# Designing a nanobody against a Bacteroidales phage tail protein

Target, a phage tail protein from Bacteroidales: MAKIICNSIEFAFLSEIRLQVLDNVILKTGYDWKKLNVKEKPVYRSEINQADAGPVAEVSVTAVTDSDPDAILKQFSSFPIVLRMKTDKATFYVGSQEYPVITEISDDKIFDNYSFKCKSSV

Starting nanobody, numbered sequentially along its chain: QVQLQESGGGSVQAGGSLKLSCAASGRTFGRPAYGWFRQAPGQDREFVATISWGGYTLYADSVKGRFTISRDNAKNTGYLQMNSLKPEDTAVYYCAAFVYERRSGYKKTTYWGQGTQVTVSS

Predicted structure:
Amino acid sequence: MAKIICNSIEFAFLSEIRLQVLDNVILKTGYDWKKLNVKEKPVYRSEINQADAGPVAEVSVTAVTDSDPDAILKQFSSFPIVLRMKTDKATFYVGSQEYPVITEISDDKIFDNYSFKCKSSV
Amino acid sequence: QVQLQESGGGSVQAGGSLKLSCAASGRTFGRPAYGWFRQAPGQDREFVATISWGGYTLYADSVKGRFTISRDNAKNTGYLQMNSLKPEDTAVYYCAAFVYERRSGYKKTTYWGQGTQVTVSS
Repeated sequence: MAKIICNSIEFAFLSEIRLQVLDNVILKTGYDWKKLNVKEKPVYRSEINQADAGPVAEVSVTAVTDSDPDAILKQFSSFPIVLRMKTDKATFYVGSQEYPVITEISDDKIFDNYSFKCKSSV
Repeated sequence: QVQLQESGGGSVQAGGSLKLSCAASGRTFGRPAYGWFRQAPGQDREFVATISWGGYTLYADSVKGRFTISRDNAKNTGYLQMNSLKPEDTAVYYCAAFVYERRSGYKKTTYWGQGTQVTVSS
């Protein structure tokens, strides 16, 4: 199991992606990454599991923002996304066309608690 | 319970325009997002466009630049302006409303209209 504490988290919908290669995601012209204004550093976790087609990572990302009744992902949580995460040393991406990120949000009226989950090829 | 009524469908020649409307009625749950989906015979229902309560829009590639989704929150109505119509746009168009309850125990509910036929002739 790996754990990475990140400095920032952004998202894009799969339909906004022009190309995803290696460790890079390029958006279509006119679209930008959307930033979550986090109250604390978001946390990436991964655990490798064996599957019939070979090993697959199960990924979980958590983030906390101020509660926003108009947050895009509250209304569009069923649309598949990709995350862009940044640390002091690296930028990396979570999710893909094959393994899109599934978003769940718990709103306690003070904070929005985001839970992002997907699989990844190892 | 939210009820959705589509209007504005019909037949046009290729290159023509239509404007669809989706009027929401019934018990309101705050701040819905609106979406348009379409289904041609023998095909699965496909995403066309969505607009969030705050005005963020998302379009399918096949319609971007030709279709414009909008909303009038005072009238609880979503709109889809369809320009430069092509025969492949022929389908039943469905309005959707995405309702997010902010209360503890959050539930996102999707409401669907009955559909309106759009036919584009060569």

All structures and binding outcomes here are computed predictions, not measurements.

## The loops facing the target's Asp70, Gln75 and Phe76

Problem: The binder's Ala33 (CDR1) rests against target Gln75, and its Ile51 (CDR2) grazes target Phe76. What does A33L/I51L do?

Solution: It is predicted to impair binding, and no reliable pose emerges. Leucine may be too large at 33, though either substitution could be responsible.

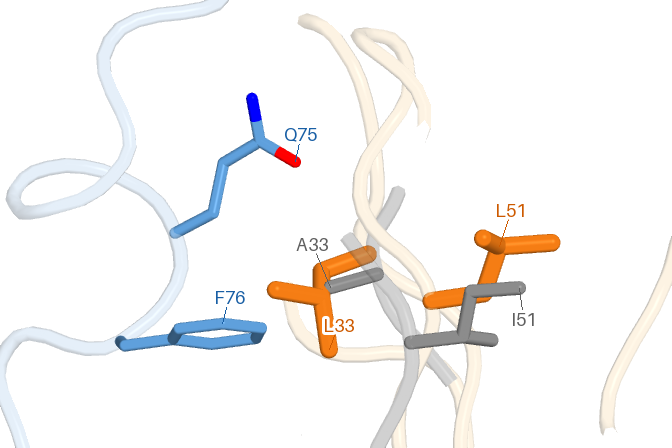
A33L/I51L beside target Gln75 and Phe76, with old side chains gray, new ones orange and target residues blue. Throughout, dashed lines are the polar contacts of just the one model drawn; a bond that most other predictions lack is treated as absent in the text.

Problem: Arg31 (CDR1) forms a salt bridge with target Asp70 and a backbone hydrogen bond to Gln75. Ser104 (CDR3) has no lasting contact. How does R31G/S104A fare?

Solution: The pair is predicted to be harmful, leaving the complex uncertain. Losing the charge opposite Asp70 is a plausible cause.

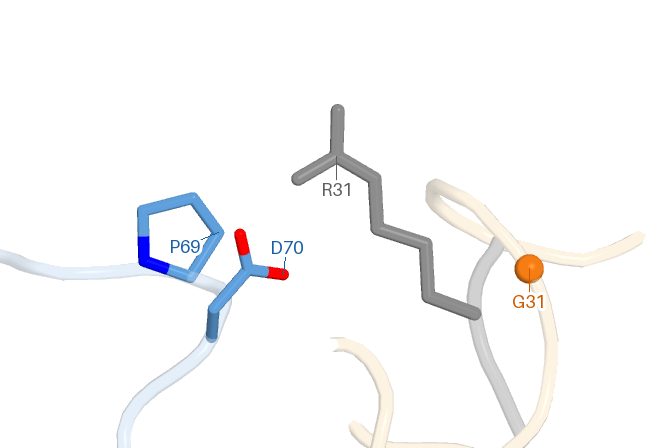
R31G with target Pro69 and Asp70.

Problem: In CDR3, Phe98 brushes target Gln75 and Lys107 makes no steady contact. What follows from F98Y/K107R?

Solution: Binding is predicted to be impaired, with no dependable pose. The sparse original contacts do not explain why.

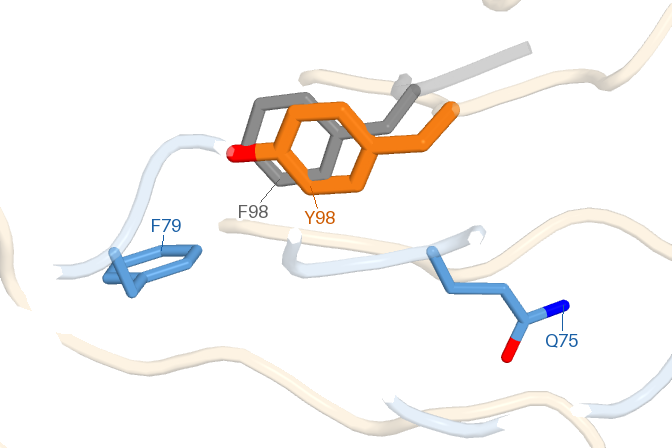
F98Y with target Gln75 and Phe79.

Problem: Gly54 (CDR2) has no stable contact with the target. What about G54K?

Solution: It is predicted to improve binding and becomes the incumbent, the best design so far. Lys54 forms a salt bridge with target Asp68 and lies against Asp70, so its positive charge probably suits this acidic loop.

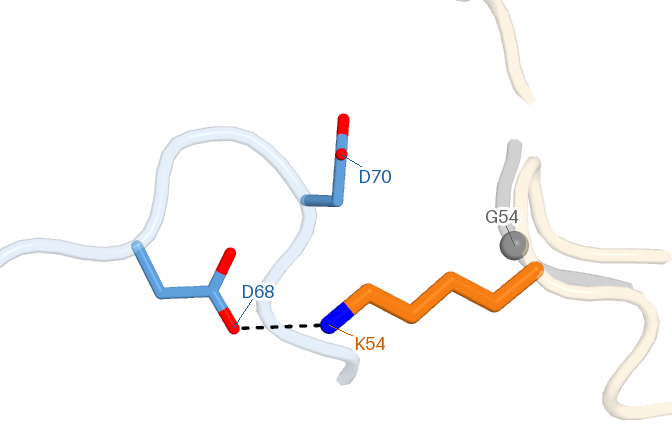
G54K with target Asp68 and Asp70.

Problem: Pro32 (CDR1) skims target Gln75, while Lys54 meets Asp68 and Asp70. What does P32F/K54G do?

Solution: It is predicted to be harmless but no advance, so the incumbent stays. The lysine's contacts vanish, while Ala33 gains packing on target Phe76 and Phe98 on Phe79, which may compensate.

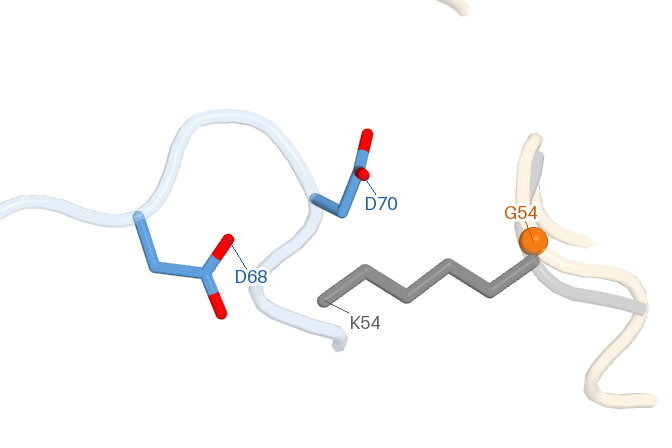
K54G with target Asp68 and Asp70.

Problem: Ala33 sits against target Gln75, and Ser52 (CDR2) against Phe76. How does A33L/S52V fare?

Solution: It is predicted to impair binding severely, and no credible pose is found. Both side chains grow, so crowding is likely, though their effects cannot be separated.

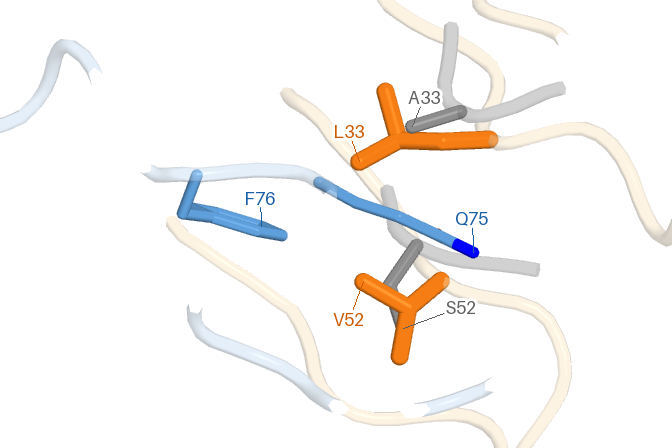
A33L/S52V with target Gln75 and Phe76.

## CDR3 and the neighbouring CDR2

Problem: The binder's Tyr106 (CDR3) contacts target Lys74, Ile105 and Asp107, and hydrogen-bonds to the Lys74 backbone. What does Y106S do?

Solution: It is predicted to be helpful and is carried forward. The serine hydrogen-bonds to the backbone of target Asp107, and the binder's Tyr100 to that of Ile105. Ala33 and Phe98 also pack against target Phe76 and Phe79, respectively. Removing the ring may let the loop settle better.

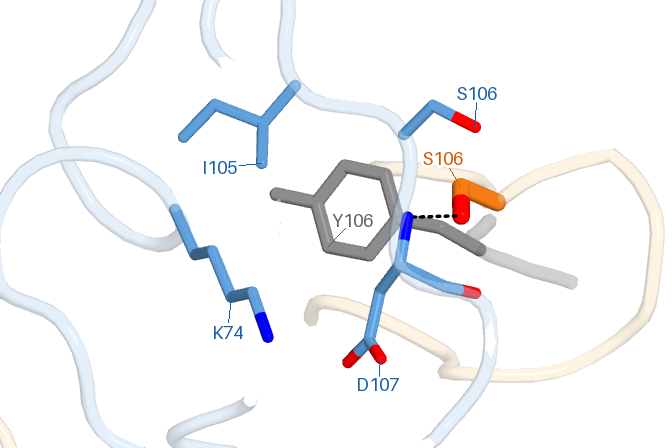
Y106S with target Lys74, Ile105, Ser106 and Asp107.

Problem: Thr50 (CDR2) touches target Phe76 and Phe79, and the binder's Ser106 bonds to the target's Asp107 backbone. What comes of T50F/S106G?

Solution: The design is predicted to impair binding. Phe50 touches target Gln75 and Phe76 but not Phe79, and Gly106 loses the hydrogen bond. Ala33 and Ser52 also lose Phe76, suggesting that the ring displaces its neighbours, though either substitution may contribute.

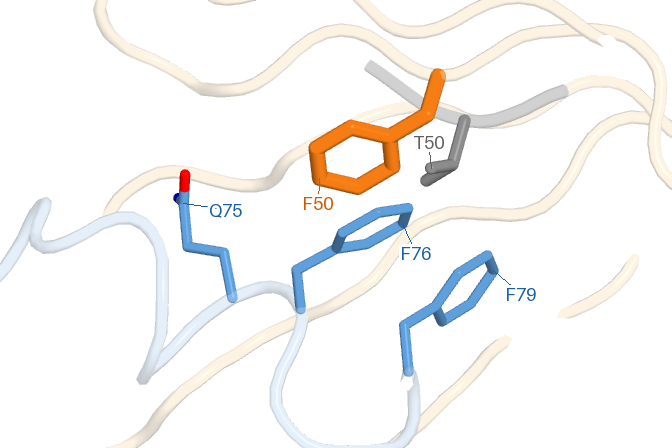
T50F with target Gln75, Phe76 and Phe79.

Problem: Thr50 lies on the same two target phenylalanines, and Lys108 (CDR3) lightly touches target Lys74, Ser77 and Ser78. What about T50Y/K108F?

Solution: It is predicted to be very harmful, with no trustworthy pose. A ring may again be too bulky at 50, but the lost charge at 108 could also matter.

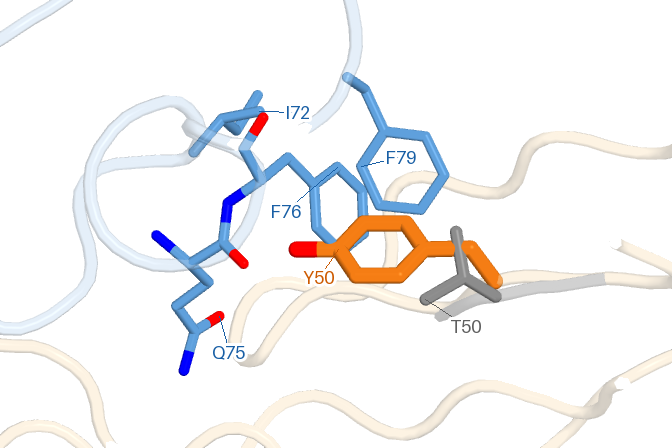
T50Y, laid onto the earlier design's pose, with target Ile72, Gln75, Phe76 and Phe79.

Problem: Tyr100 (CDR3) lies against target Lys74 and Asp107 and hydrogen-bonds to the Ile105 backbone. How does Y100F fare?

Solution: Binding is predicted to improve, making this the incumbent. Phe100 gives up the hydrogen bond but packs against all three target residues. Nonpolar contact seems to matter more here than the hydroxyl.

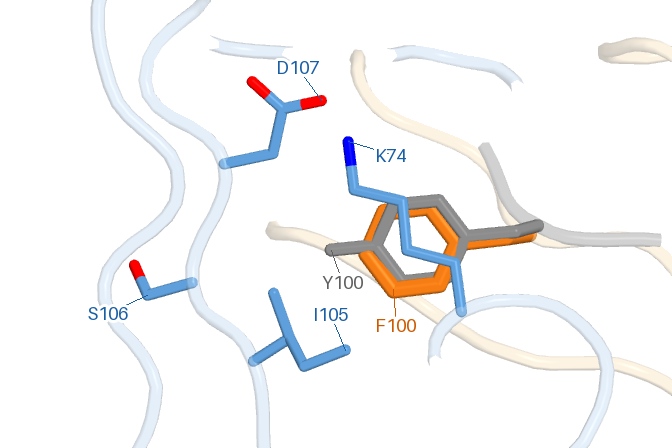
Y100F with target Lys74, Ile105, Ser106 and Asp107.

Problem: Ile51 grazes target Phe76. Arg102 (CDR3) forms a salt bridge with target Asp107, hydrogen-bonds to Ser67, touches Pro69 and Lys109, and lies near the like-charged Lys74. What does I51F/R102Y do?

Solution: It is predicted to impair binding greatly, and the pose becomes unreliable. Losing the arginine's network is a likely cause, although Phe51 may share the blame.

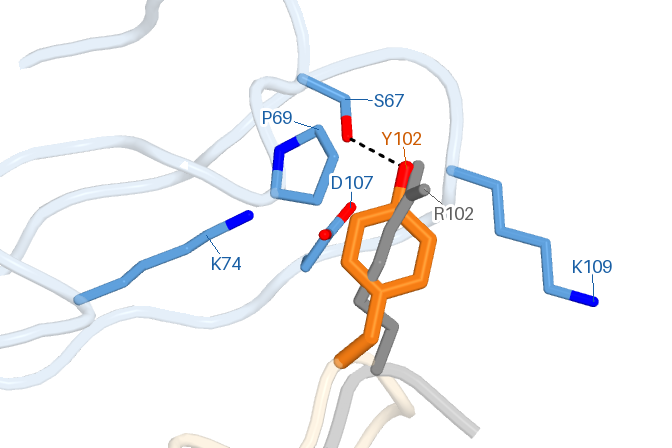
R102Y with target Ser67, Pro69, Lys74, Asp107 and Lys109.

Problem: R102K keeps the positive charge at that same site opposite target Asp107. What happens?

Solution: It is predicted to be harmful. Lys102 merely touches Asp107, without the salt bridge or the Ser67 hydrogen bond. Arginine's reach and broad guanidinium group appear to matter beyond charge alone.

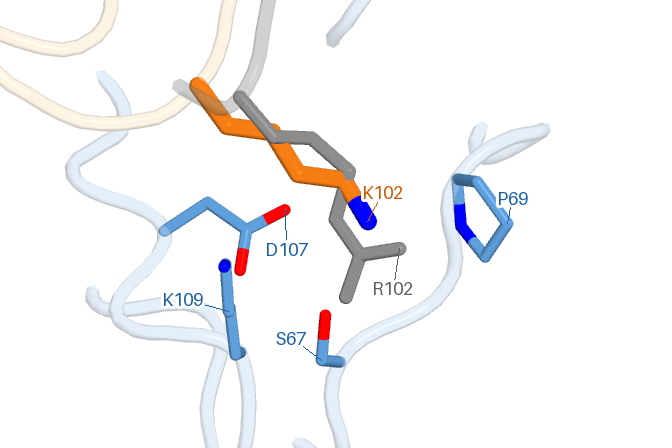
R102K with target Ser67, Pro69, Asp107 and Lys109.

Problem: Arg103 (CDR3) sits near the like-charged target Lys109, and the binder's Lys108 now hydrogen-bonds to target Ser77. What follows from R103D/K108R?

Solution: The pair is predicted to improve binding, and both substitutions are kept. Asp103 forms a salt bridge with Lys109. Arg108 packs against target Lys74, Gln75 and Ser78, hydrogen-bonding to Ser78 and the Gln75 backbone. Relieved repulsion and added bonds could each help.

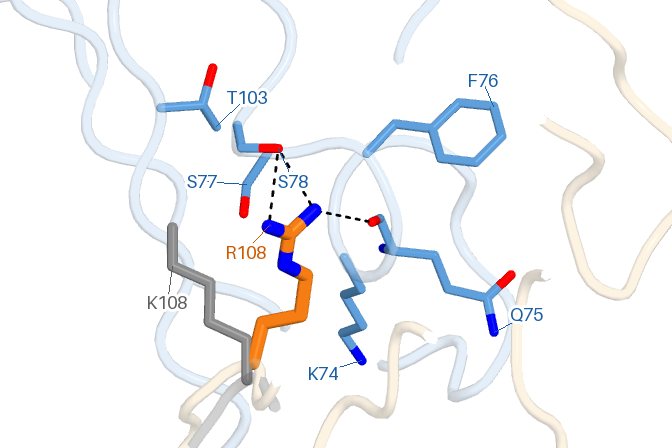
K108R with target Lys74, Gln75, Phe76, Ser77, Ser78 and Thr103.

## Position 32 and the surrounding loops

Problem: Pro32 makes only glancing contact with target Gln75. What does P32L do?

Solution: It is predicted to be neutral and is not adopted. Leu32 is just as peripheral. Arg31 gains contact with target Pro69, perhaps offsetting the loss of Lys54's salt bridge to Asp68 and Trp53's packing on Asp70.

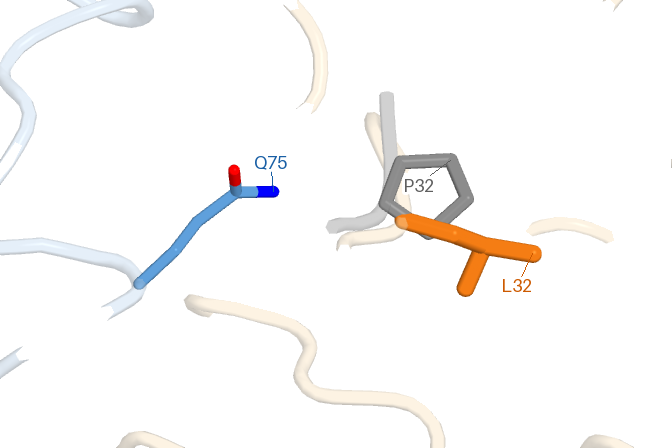
P32L with target Gln75.

Problem: Pro32 skims target Gln75, while Tyr56 (CDR2) packs against target Phe13, Lys34 and Ile72 and hydrogen-bonds to Glu16 and Lys34. How does P32R/Y56L fare?

Solution: Binding is predicted to be impaired. Arg32 finds no steady partner, and Leu56 packs only on target Phe76. Losing tyrosine's ring and hydroxyl is the likelier cause, though it is not tested alone.

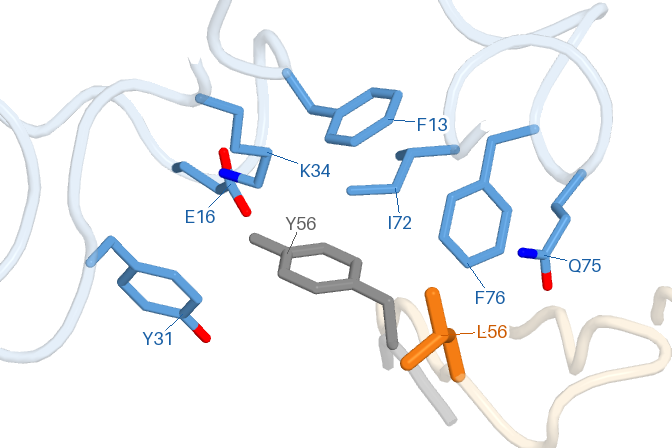
Y56L with target Phe13, Glu16, Tyr31, Lys34, Ile72, Gln75 and Phe76.

Problem: Ala33 rests against target Gln75. What does A33V do on its own?

Solution: It is predicted to be strongly harmful, with no convincing pose. Like both leucine designs, this suggests there is little room beyond a methyl group.

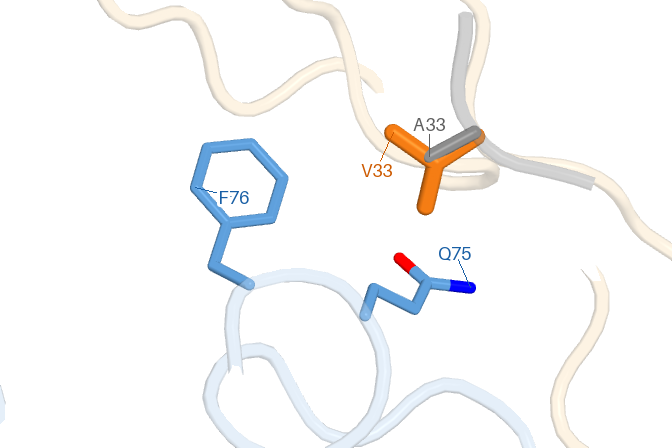
A33V with target Gln75 and Phe76.

Problem: Pro32 brushes target Gln75, and Tyr59 (CDR2) has no lasting contact. What about P32Y/Y59W?

Solution: The design is predicted to be helpful and becomes the incumbent. Tyr32 and Trp59 only graze target Gln75 and Ser15, respectively, which explains little. The benefit may be indirect: Lys54 shifts its salt bridge from target Asp68 to Asp70, Arg31 reaches Pro69, and Ala33 regains Phe76.

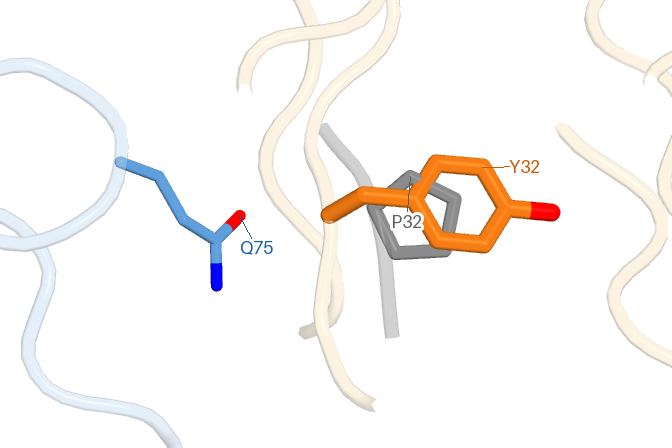
P32Y with target Gln75.

Problem: Ser52 touches target Phe76, and Phe100 packs against target Lys74, Ile105 and Asp107. What does S52G/F100L do?

Solution: It is predicted to impair binding sharply. Gly52 only brushes target Gln75 and Phe76, Leu100 keeps just Lys74, and Asp103 loses its salt bridge to Lys109. The ring may help position CDR3, though the glycine could also be costly.

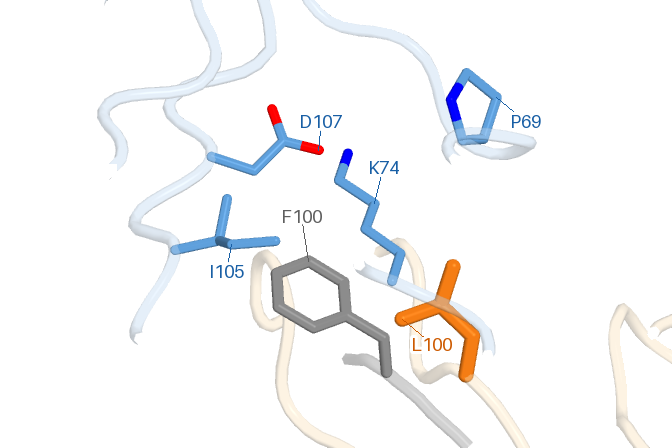
F100L with target Pro69, Lys74, Ile105 and Asp107.

## What this target wants

The best design carries P32Y/G54K/Y59W/Y100F/R103D/Y106S/K108R. It is predicted to bind far better than the start, with a confidently modelled interface.

Its sequence: QVQLQESGGGSVQAGGSLKLSCAASGRTFGRYAYGWFRQAPGQDREFVATISWKGYTLWADSVKGRFTISRDNAKNTGYLQMNSLKPEDTAVYYCAAFVFERDSGSKRTTYWGQGTQVTVSS

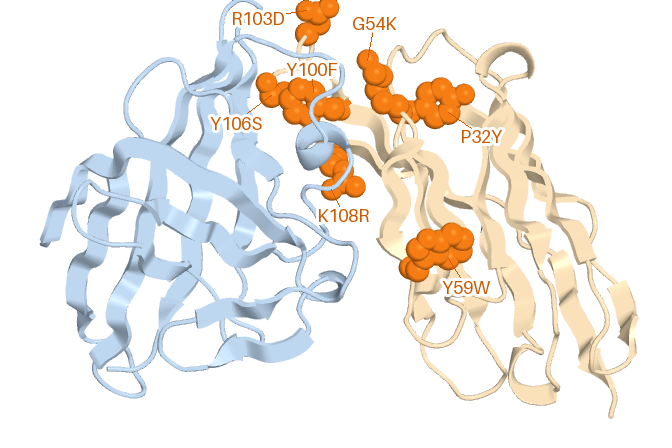
The whole final complex, with the target pale blue, the binder pale orange and side chains that differ from the start as orange spheres.

Against the target's Gln75, Phe76 and Phe79, the predictions favor the binder's small Ala33, Thr50 and Ser52, flanked by hydrophobic Phe47, Leu58 and Phe98. Tyr56 supplies both a ring and a hydroxyl to the target's Phe13, Glu16 and Lys34.

They also favor matched charges: binder Arg31 and Lys54 at target Asp70, Arg102 at Asp107, Asp103 at Lys109, and framework Asp61 at Lys28. In CDR3 they prefer a nonpolar ring at 100, a small hydrogen-bonding serine at 106, and, as tested together with Asp103, arginine at 108 near target Ser77. Tyr32 and Trp59 are favored as a pair but barely reach the target.

The clearest things to avoid are a larger side chain at 33 and lysine in place of Arg102. Evidence from paired substitutions also argues against rings at 50, replacing Arg31, Ile51 or Ser52, and trading the aromatics at 56 and 100 for leucine.